# Side-chain preferences of a nanobody designed against YugN

YugN is an uncharacterized protein from *Bacillus subtilis*. The site considered here combined a stretch of β-sheet with neighboring helices and the C-terminal end of the chain, and the binder was a nanobody (VHH). All structures and outcomes below were predicted by a model, and none was measured experimentally.

Target sequence: MIPIPSAIDGQSFLLQELEQVMKPLGYVINGGWEYDHGYFDYKIDDRDGYLFLRIPVNAVQGSLDERGAAVRIGTPFMLRQVFQADVDDHAEGGPFQSLFNQFSEPERRDAEIDPAFLDIGASLVKELEDVLLH

Starting nanobody: QVQLVESGGGLVQAGGSLRLSCAASGSISSLNYMGWYRQAPGKQRELVAAIYSGGATFYGDFVKGRFTISRGNAKNTVYLQMNSLSVEDTAVYYCAASEGLRLFPPPDYWGQGTQVTVSS

Modelled complex:
């Protein structure tokens, strides 16, 4: 994964308001394995596996599934995940789930990212800065 | 510019209730949220409650269901209904408003504050 430093790192929001802003921009909210963290994912490309911009969020008050949860944004990062021809029973954004999809996809997450996509990732993060820090 | 005017503070016995009001005027269409902060002597201001223009609400952990923030019909007024008050709730309560989405950083506008004193 490749971090993209941003002024949104460390900023807090009501999760419901963050969702209302980020979902129309193309982000999908995905939970972590625990209720105290999650991600907003933007799929940049899927021709060579999935290339994502991932915006981590952590609960600072409440739980991520509760109305009224407040979250803090972490450091945005890019990752490429090479997928196998997995069926739709992993539709929750690929093999981050449990189980024995407990095959670690971490080695695939660190696959090299084309520099042209780094520019796209930086532009997406700039857009978030403009929208969220205004 | 936005001006905020609070009312409804005063002296109340422990276990009692108060309702604070805040009226906003000026360029209020630019606000993302209004809310209430409080400051006890020697302490930092802390967020009590916020209500976003879309209706979503936030409450500080210390509220524990005792306070309710709401918006008036004209949308330029917010209320804080404070029930089951205790001495620890004694503070100056400030109305606040923000043009930004961020929670916790100081908001853009402040009222003058209204004193709430809870006697035992």

Residues are numbered sequentially along each chain, without an antibody numbering scheme. In the starting model, CDR2 lay against target L14, Q16, E17, Q61 and A70, with framework residue D61 also touching target Q61. CDR3 covered target Q11, S12 and F13 and reached V60, A70 and L133. Each variant was made from, and compared with, the best design so far, called the reference.

## 1. F104→L

The CDR3 mutation F104→L was computed to be strongly unfavorable. The phenylalanine ring had rested against target S12, V60 and A70, whereas with leucine the nanobody could not be placed reliably. Hydrophobicity alone apparently did not substitute for the ring.

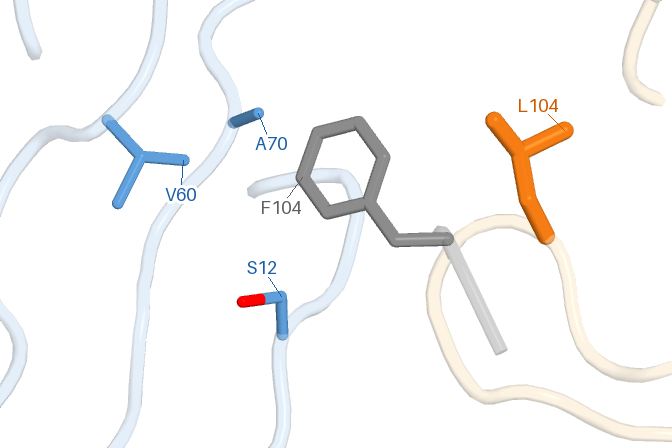
F104→L near target S12, V60 and A70, with the old side chain in gray, the new one in orange and target residues in blue. Throughout, dashed lines are the polar contacts of just the one model drawn; a bond that most other predictions lack is treated as absent in the text.

## 2. F104→D

At the same position, F104→D was computed to be favorable and became the reference. Aspartate gave up the nonpolar contacts with target V60 and A70, lay against Q11 and S12, and hydrogen-bonded to both the backbone and side chain of S12. A short carboxylate plausibly suited the donor groups along this polar stretch of strand.

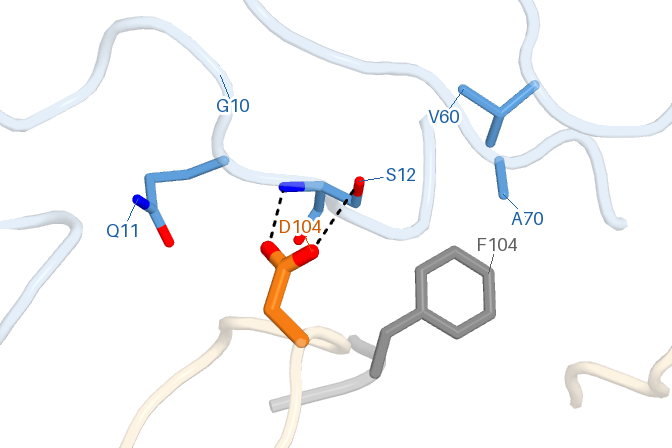
F104→D with target G10, Q11, S12, V60 and A70.

## 3. Y59→K

In CDR2, Y59→K was computed to be neutral and was not retained. Either residue hydrogen-bonded to target Q61 through its own backbone, which probably explains why so different a side chain was tolerated. Binder D61 gained a hydrogen bond to Q61 without evident benefit.

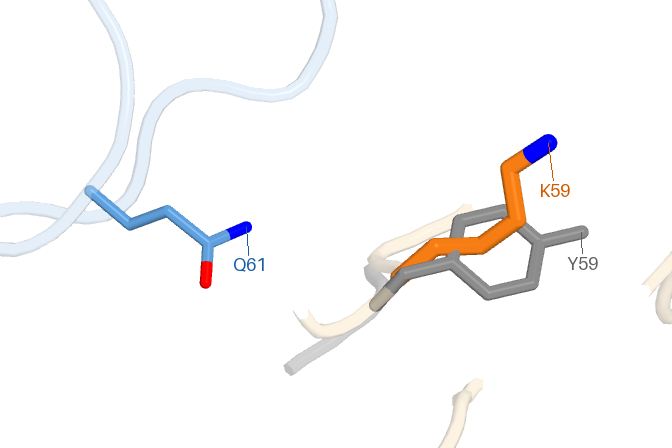
Y59→K beside target Q61.

## 4. R102→I

The computed effect of R102→I in CDR3 was unfavorable. Isoleucine preserved the arginine's contacts with target Q11, F13 and L133 but could not hydrogen-bond to Q11. Elsewhere, binder L103 came against target S12 and binder D104 formed a salt bridge with target R72, yet these gains did not compensate. A wholly nonpolar side chain may have been a poor match for this partly polar surface.

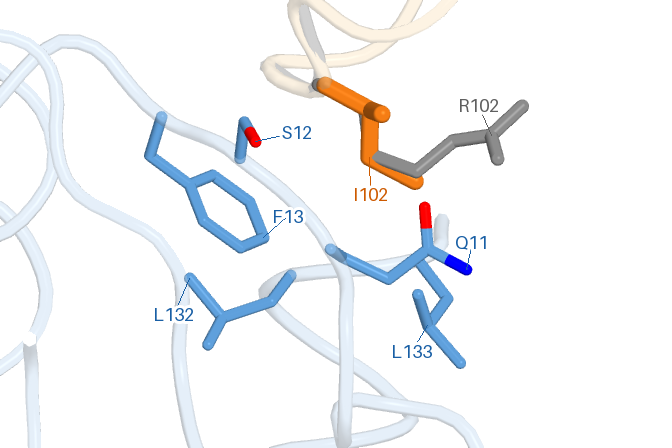
R102→I among target Q11, S12, F13, L132 and L133.

## 5. R102→T

R102→T left the prediction essentially unchanged, and arginine stayed. Threonine kept the hydrogen bond to target Q11 and the contacts with F13 and L133, and added bonds to the backbones of S12 and L132. Binder G100 and L101 gained main-chain bonds to target H134 and L132, respectively, while binder D61 lost its backbone bond to target Q61. A small polar residue thus seemed sufficient, although the richer network brought no net advantage.

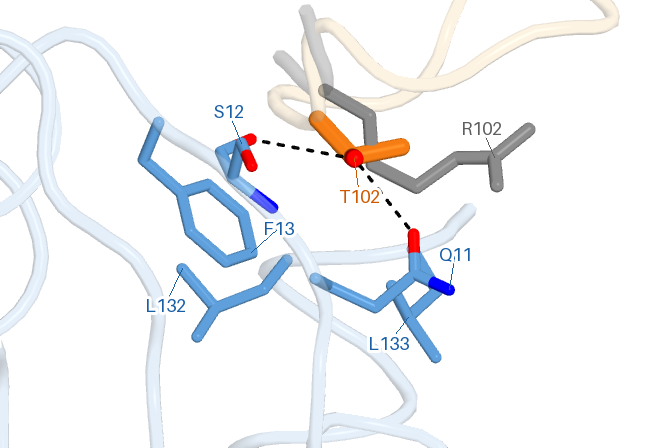
R102→T with target Q11, S12, F13, L132 and L133.

## 6. Y52→F/F58→Y

The CDR2 pair Y52→F/F58→Y, which removed a hydroxyl from one ring and added it to another, was computed to be neutral and was set aside. F52 still lay against target L14 and E17, while Y58 kept L14 and A70 but lost Q61. CDR3 gained main-chain bonds to target L132 and H134, whereas binder R102 lost its bond to Q11 and binder D61 its backbone bond to Q61. Preserving both rings may have kept the essential packing intact.

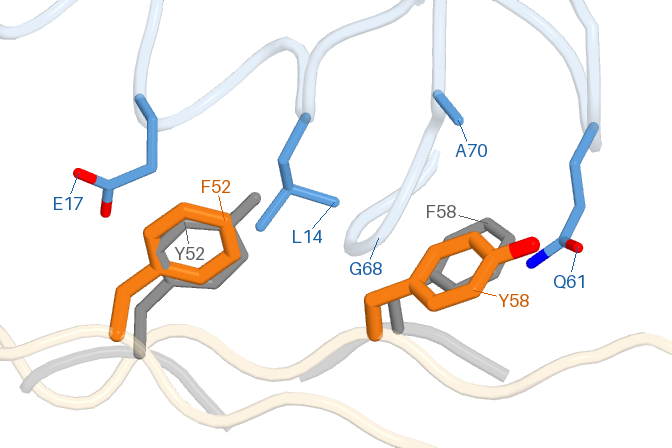
Y52→F/F58→Y with target L14, E17, Q61, G68 and A70.

## 7. D104→N

D104→N was computed to be highly unfavorable. Asparagine still touched target Q11 and S12 and bonded to the S12 backbone, but the bond to the serine side chain disappeared, as did that between binder R102 and target Q11. The neutral amide is a weaker acceptor than a carboxylate, which may have contributed, but these modest changes did not account for so large a penalty.

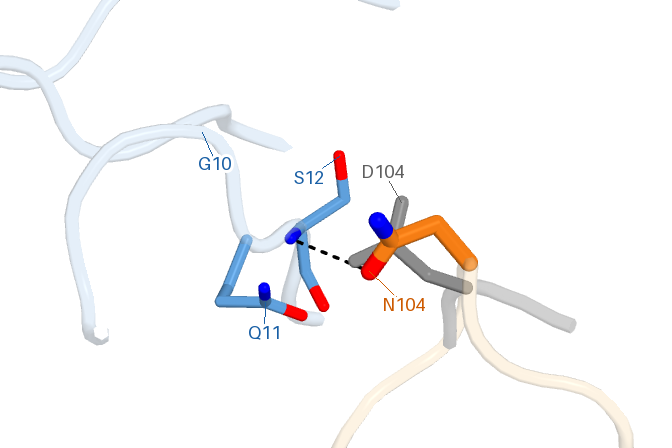
D104→N beside target G10, Q11 and S12.

## 8. Y52→L

For Y52→L, the computed outcome was strongly unfavorable. Tyrosine had lain against target L14 and E17, and the leucine variant yielded no trustworthy binding arrangement. Since phenylalanine had preserved those contacts, the position probably needed a broad, flat ring that a branched aliphatic chain could not imitate.

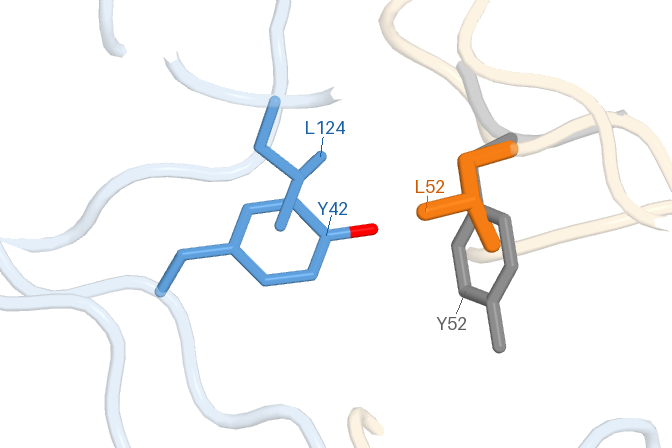
Y52→L, with the old binder superimposed on the new pose and target Y42 and L124 drawn.

## 9. A56→N

A56→N in CDR2 was computed to be slightly favorable and joined D104 in the reference. Alanine had only grazed target L14, Q16 and E17. Asparagine settled against Q16 and E17 and hydrogen-bonded to E17 and Q20, suggesting that its longer, polar side chain suited this face of the helix. Binder R102 meanwhile lost contact with target L133.

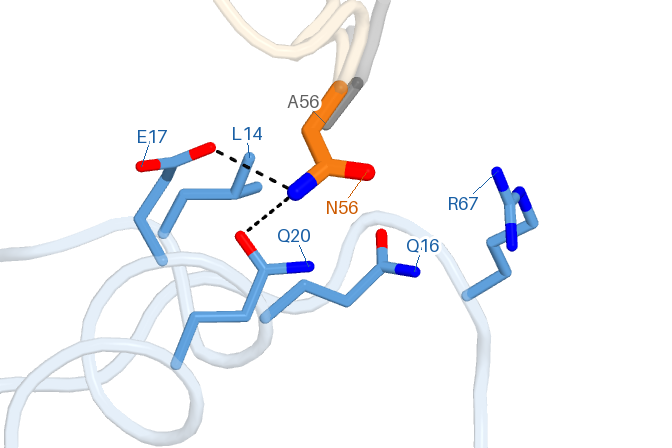
A56→N with target L14, Q16, E17, Q20 and R67.

## 10. D104→G

Removing the side chain through D104→G was computed to be slightly unfavorable. Glycine made no persistent contact in place of the aspartate's interactions with target Q11 and S12, and binder L103 lost its hold on target L14. The penalty was much milder than that of asparagine against the previous reference, so lost hydrogen bonds alone could not explain the preferences at this position.

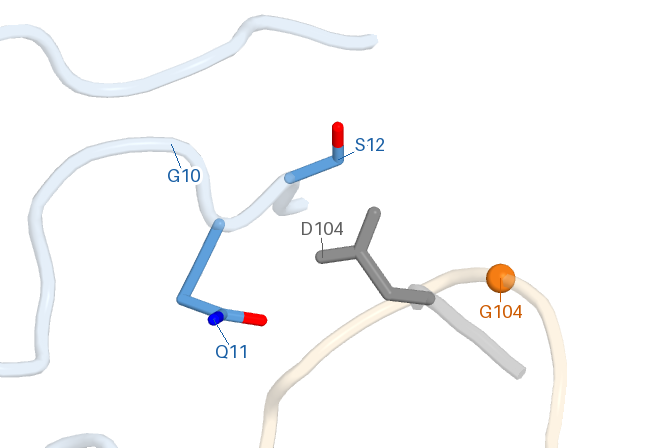
D104→G near target G10, Q11 and S12.

## 11. E99→K/L101→V

Together, E99→K/L101→V in CDR3 made no appreciable computed difference, and the reference stood. Glutamate had scarcely reached target H134, whereas K99 and its neighbor G100 bonded to it through their backbones. The shorter valine retained the leucine's contacts with target F13 and V21 but lost E17, and binder N56 lost its bond to target Q20. These gains and losses may have offset each other.

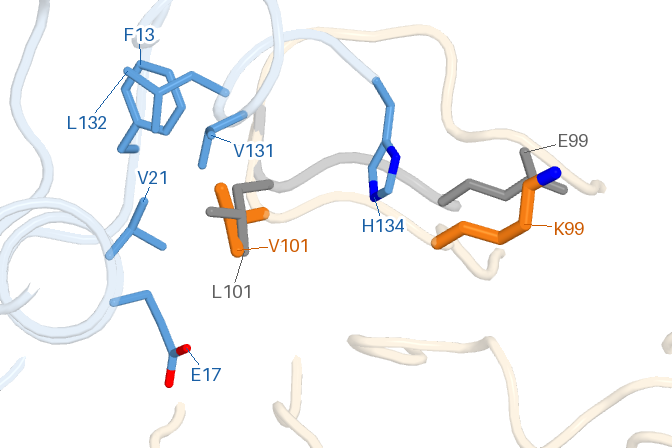
E99→K/L101→V with target F13, E17, V21, V131, L132 and H134.

## 12. Y52→V

The variant Y52→V was computed to be severely unfavorable. With the ring against target L14 and E17 removed, the model again found no dependable placement for the nanobody. Valine is smaller still than leucine, and their shared outcome supported the inference that aromatic shape mattered here.

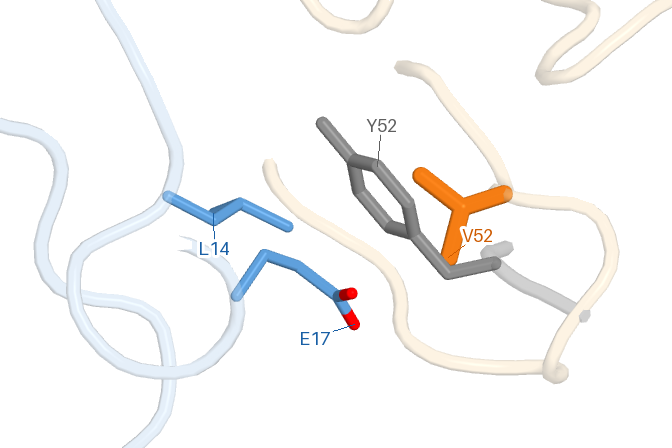
Y52→V beside target L14 and E17.

## 13. Y52→F/G54→T

The combination Y52→F/G54→T was computed to be favorable, and both mutations entered the reference. Phenylalanine maintained the packing against target L14 and E17. Where glycine had made no lasting contact, threonine touched E17 and hydrogen-bonded to it, a natural pairing of hydroxyl and carboxylate. Binder R102 also regained target L133, and binder L103 met target S12. The new bond was a plausible source of the improvement, but neither mutation was tested alone.

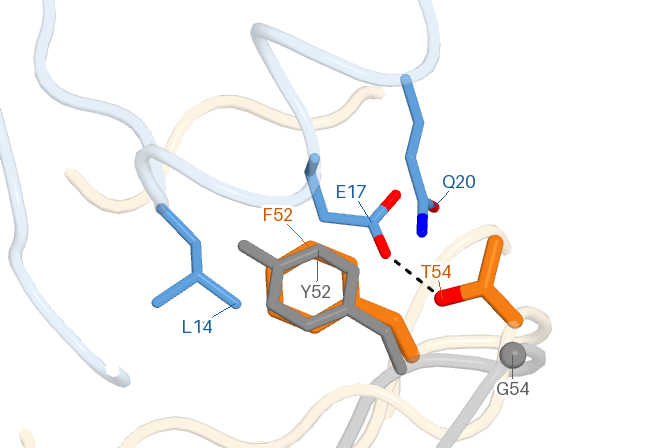
Y52→F/G54→T with target L14, E17 and Q20.

## 14. R102→S

R102→S was neutral in the computation and was not adopted. In this reference, arginine lay against target Q11 and L133. Serine instead hydrogen-bonded to Q11 and touched F13, while binder L103 lost contact with target L14. As with threonine, neither the length nor the charge of arginine appeared necessary.

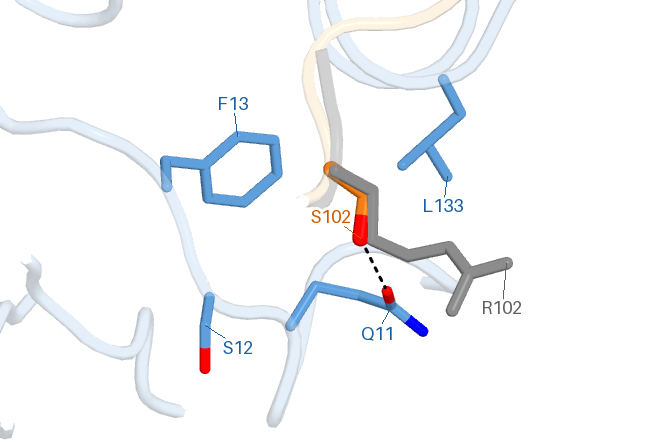
R102→S among target Q11, S12, F13 and L133.

## 15. E99→K/G100→T

No clear change was computed for E99→K/G100→T, so neither mutation was kept. Lysine, like glutamate, only brushed target H134, while threonine turned the glycine's marginal contact into packing against L133 and H134. Binder R102 gained a bond to target Q11 and contact with F13, but binder L101 lost its main-chain bond to target L132. Extra contact with the target's C-terminus again seemed to offer little.

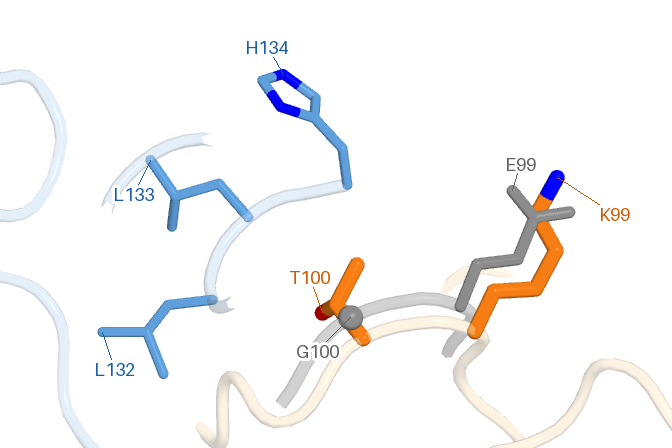
E99→K/G100→T near target L132, L133 and H134.

## 16. L103→W

In CDR3, L103→W was computed to be strongly unfavorable. Leucine had fitted against target S12, F13 and L14 while its backbone hydrogen-bonded to that of S12. The tryptophan variant gave no reliable complex, perhaps because the bulky indole could not be accommodated with the main chains so close together.

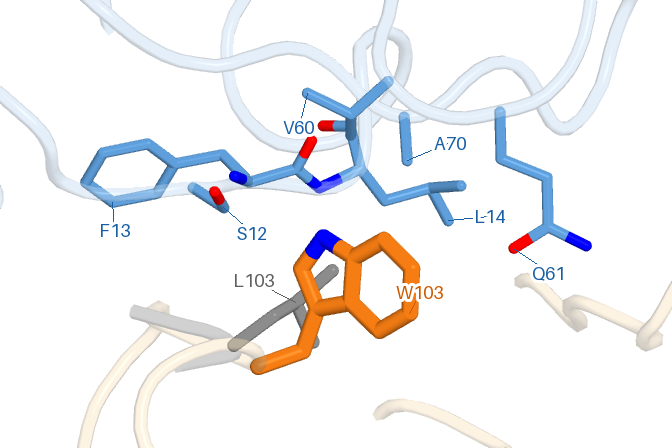
L103→W with target S12, F13, L14, V60, Q61 and A70.

## 17. R102→Q

The computed effect of R102→Q was negligible, leaving the reference in place. Glutamine kept the contact with target L133 and exchanged Q11 for F13. Binder N56 and E99 gained hydrogen bonds to target Q16 and H134, respectively, while binder L103 lost target L14. Because glutamine was tolerated without bonding to Q11, general polarity seemed more important than that particular bond.

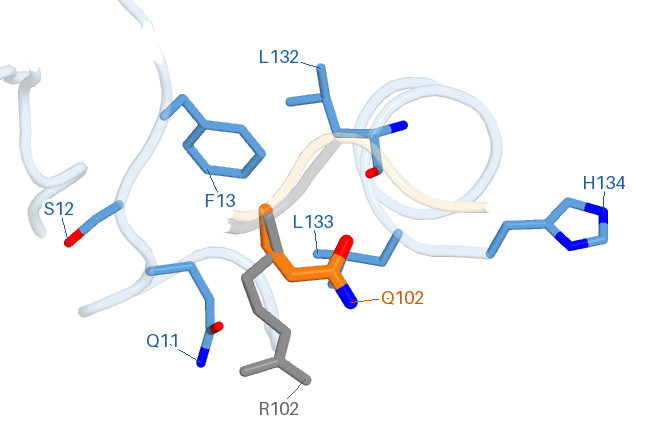
R102→Q with target Q11, S12, F13, L132, L133 and H134.

## The resulting design and the preferences of the site

The best design was variant 13, which carried Y52→F/G54→T/A56→N/F104→D relative to the start. It was computed to be far more favorable than the starting nanobody, and its interface was predicted with confidence.

Final sequence: QVQLVESGGGLVQAGGSLRLSCAASGSISSLNYMGWYRQAPGKQRELVAAIFSTGNTFYGDFVKGRFTISRGNAKNTVYLQMNSLSVEDTAVYYCAASEGLRLDPPPDYWGQGTQVTVSS

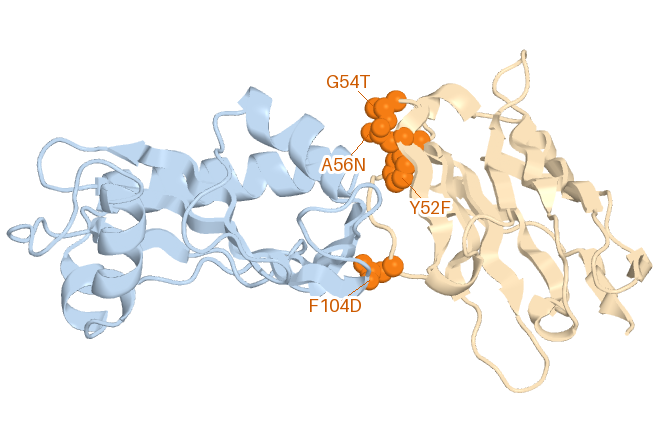
The whole final complex, with the target in pale blue, the binder in pale orange and the side chains that differ from the start as orange spheres.

In CDR2, the predictions favored an aromatic ring at position 52 against target L14 and E17, accompanied by small polar residues facing the helix. Asparagine at 56 bonded to target E17 and Q20 for a slight gain, and threonine at 54, assessed only together with F52, bonded to E17. Binder F58 covered target L14, Q61 and A70, while positions 59 and 61 held target Q61 through their backbones.

In CDR3, the predictions favored leucine at 103, paired by its main chain with target S12, and aspartate at 104, hydrogen-bonded to the same serine. Binder L101 supplied nonpolar contact with target F13, and position 102 accepted every polar residue tried. The clearest changes to avoid were leucine or valine at 52, tryptophan at 103, and leucine or asparagine at 104, followed by isoleucine at 102 and, mildly, glycine at 104. Added contacts at the target's C-terminus brought no evident benefit in themselves. Overall, the predictions favored close packing around target F13 and L14, flanked by short polar side chains directed at S12 and E17.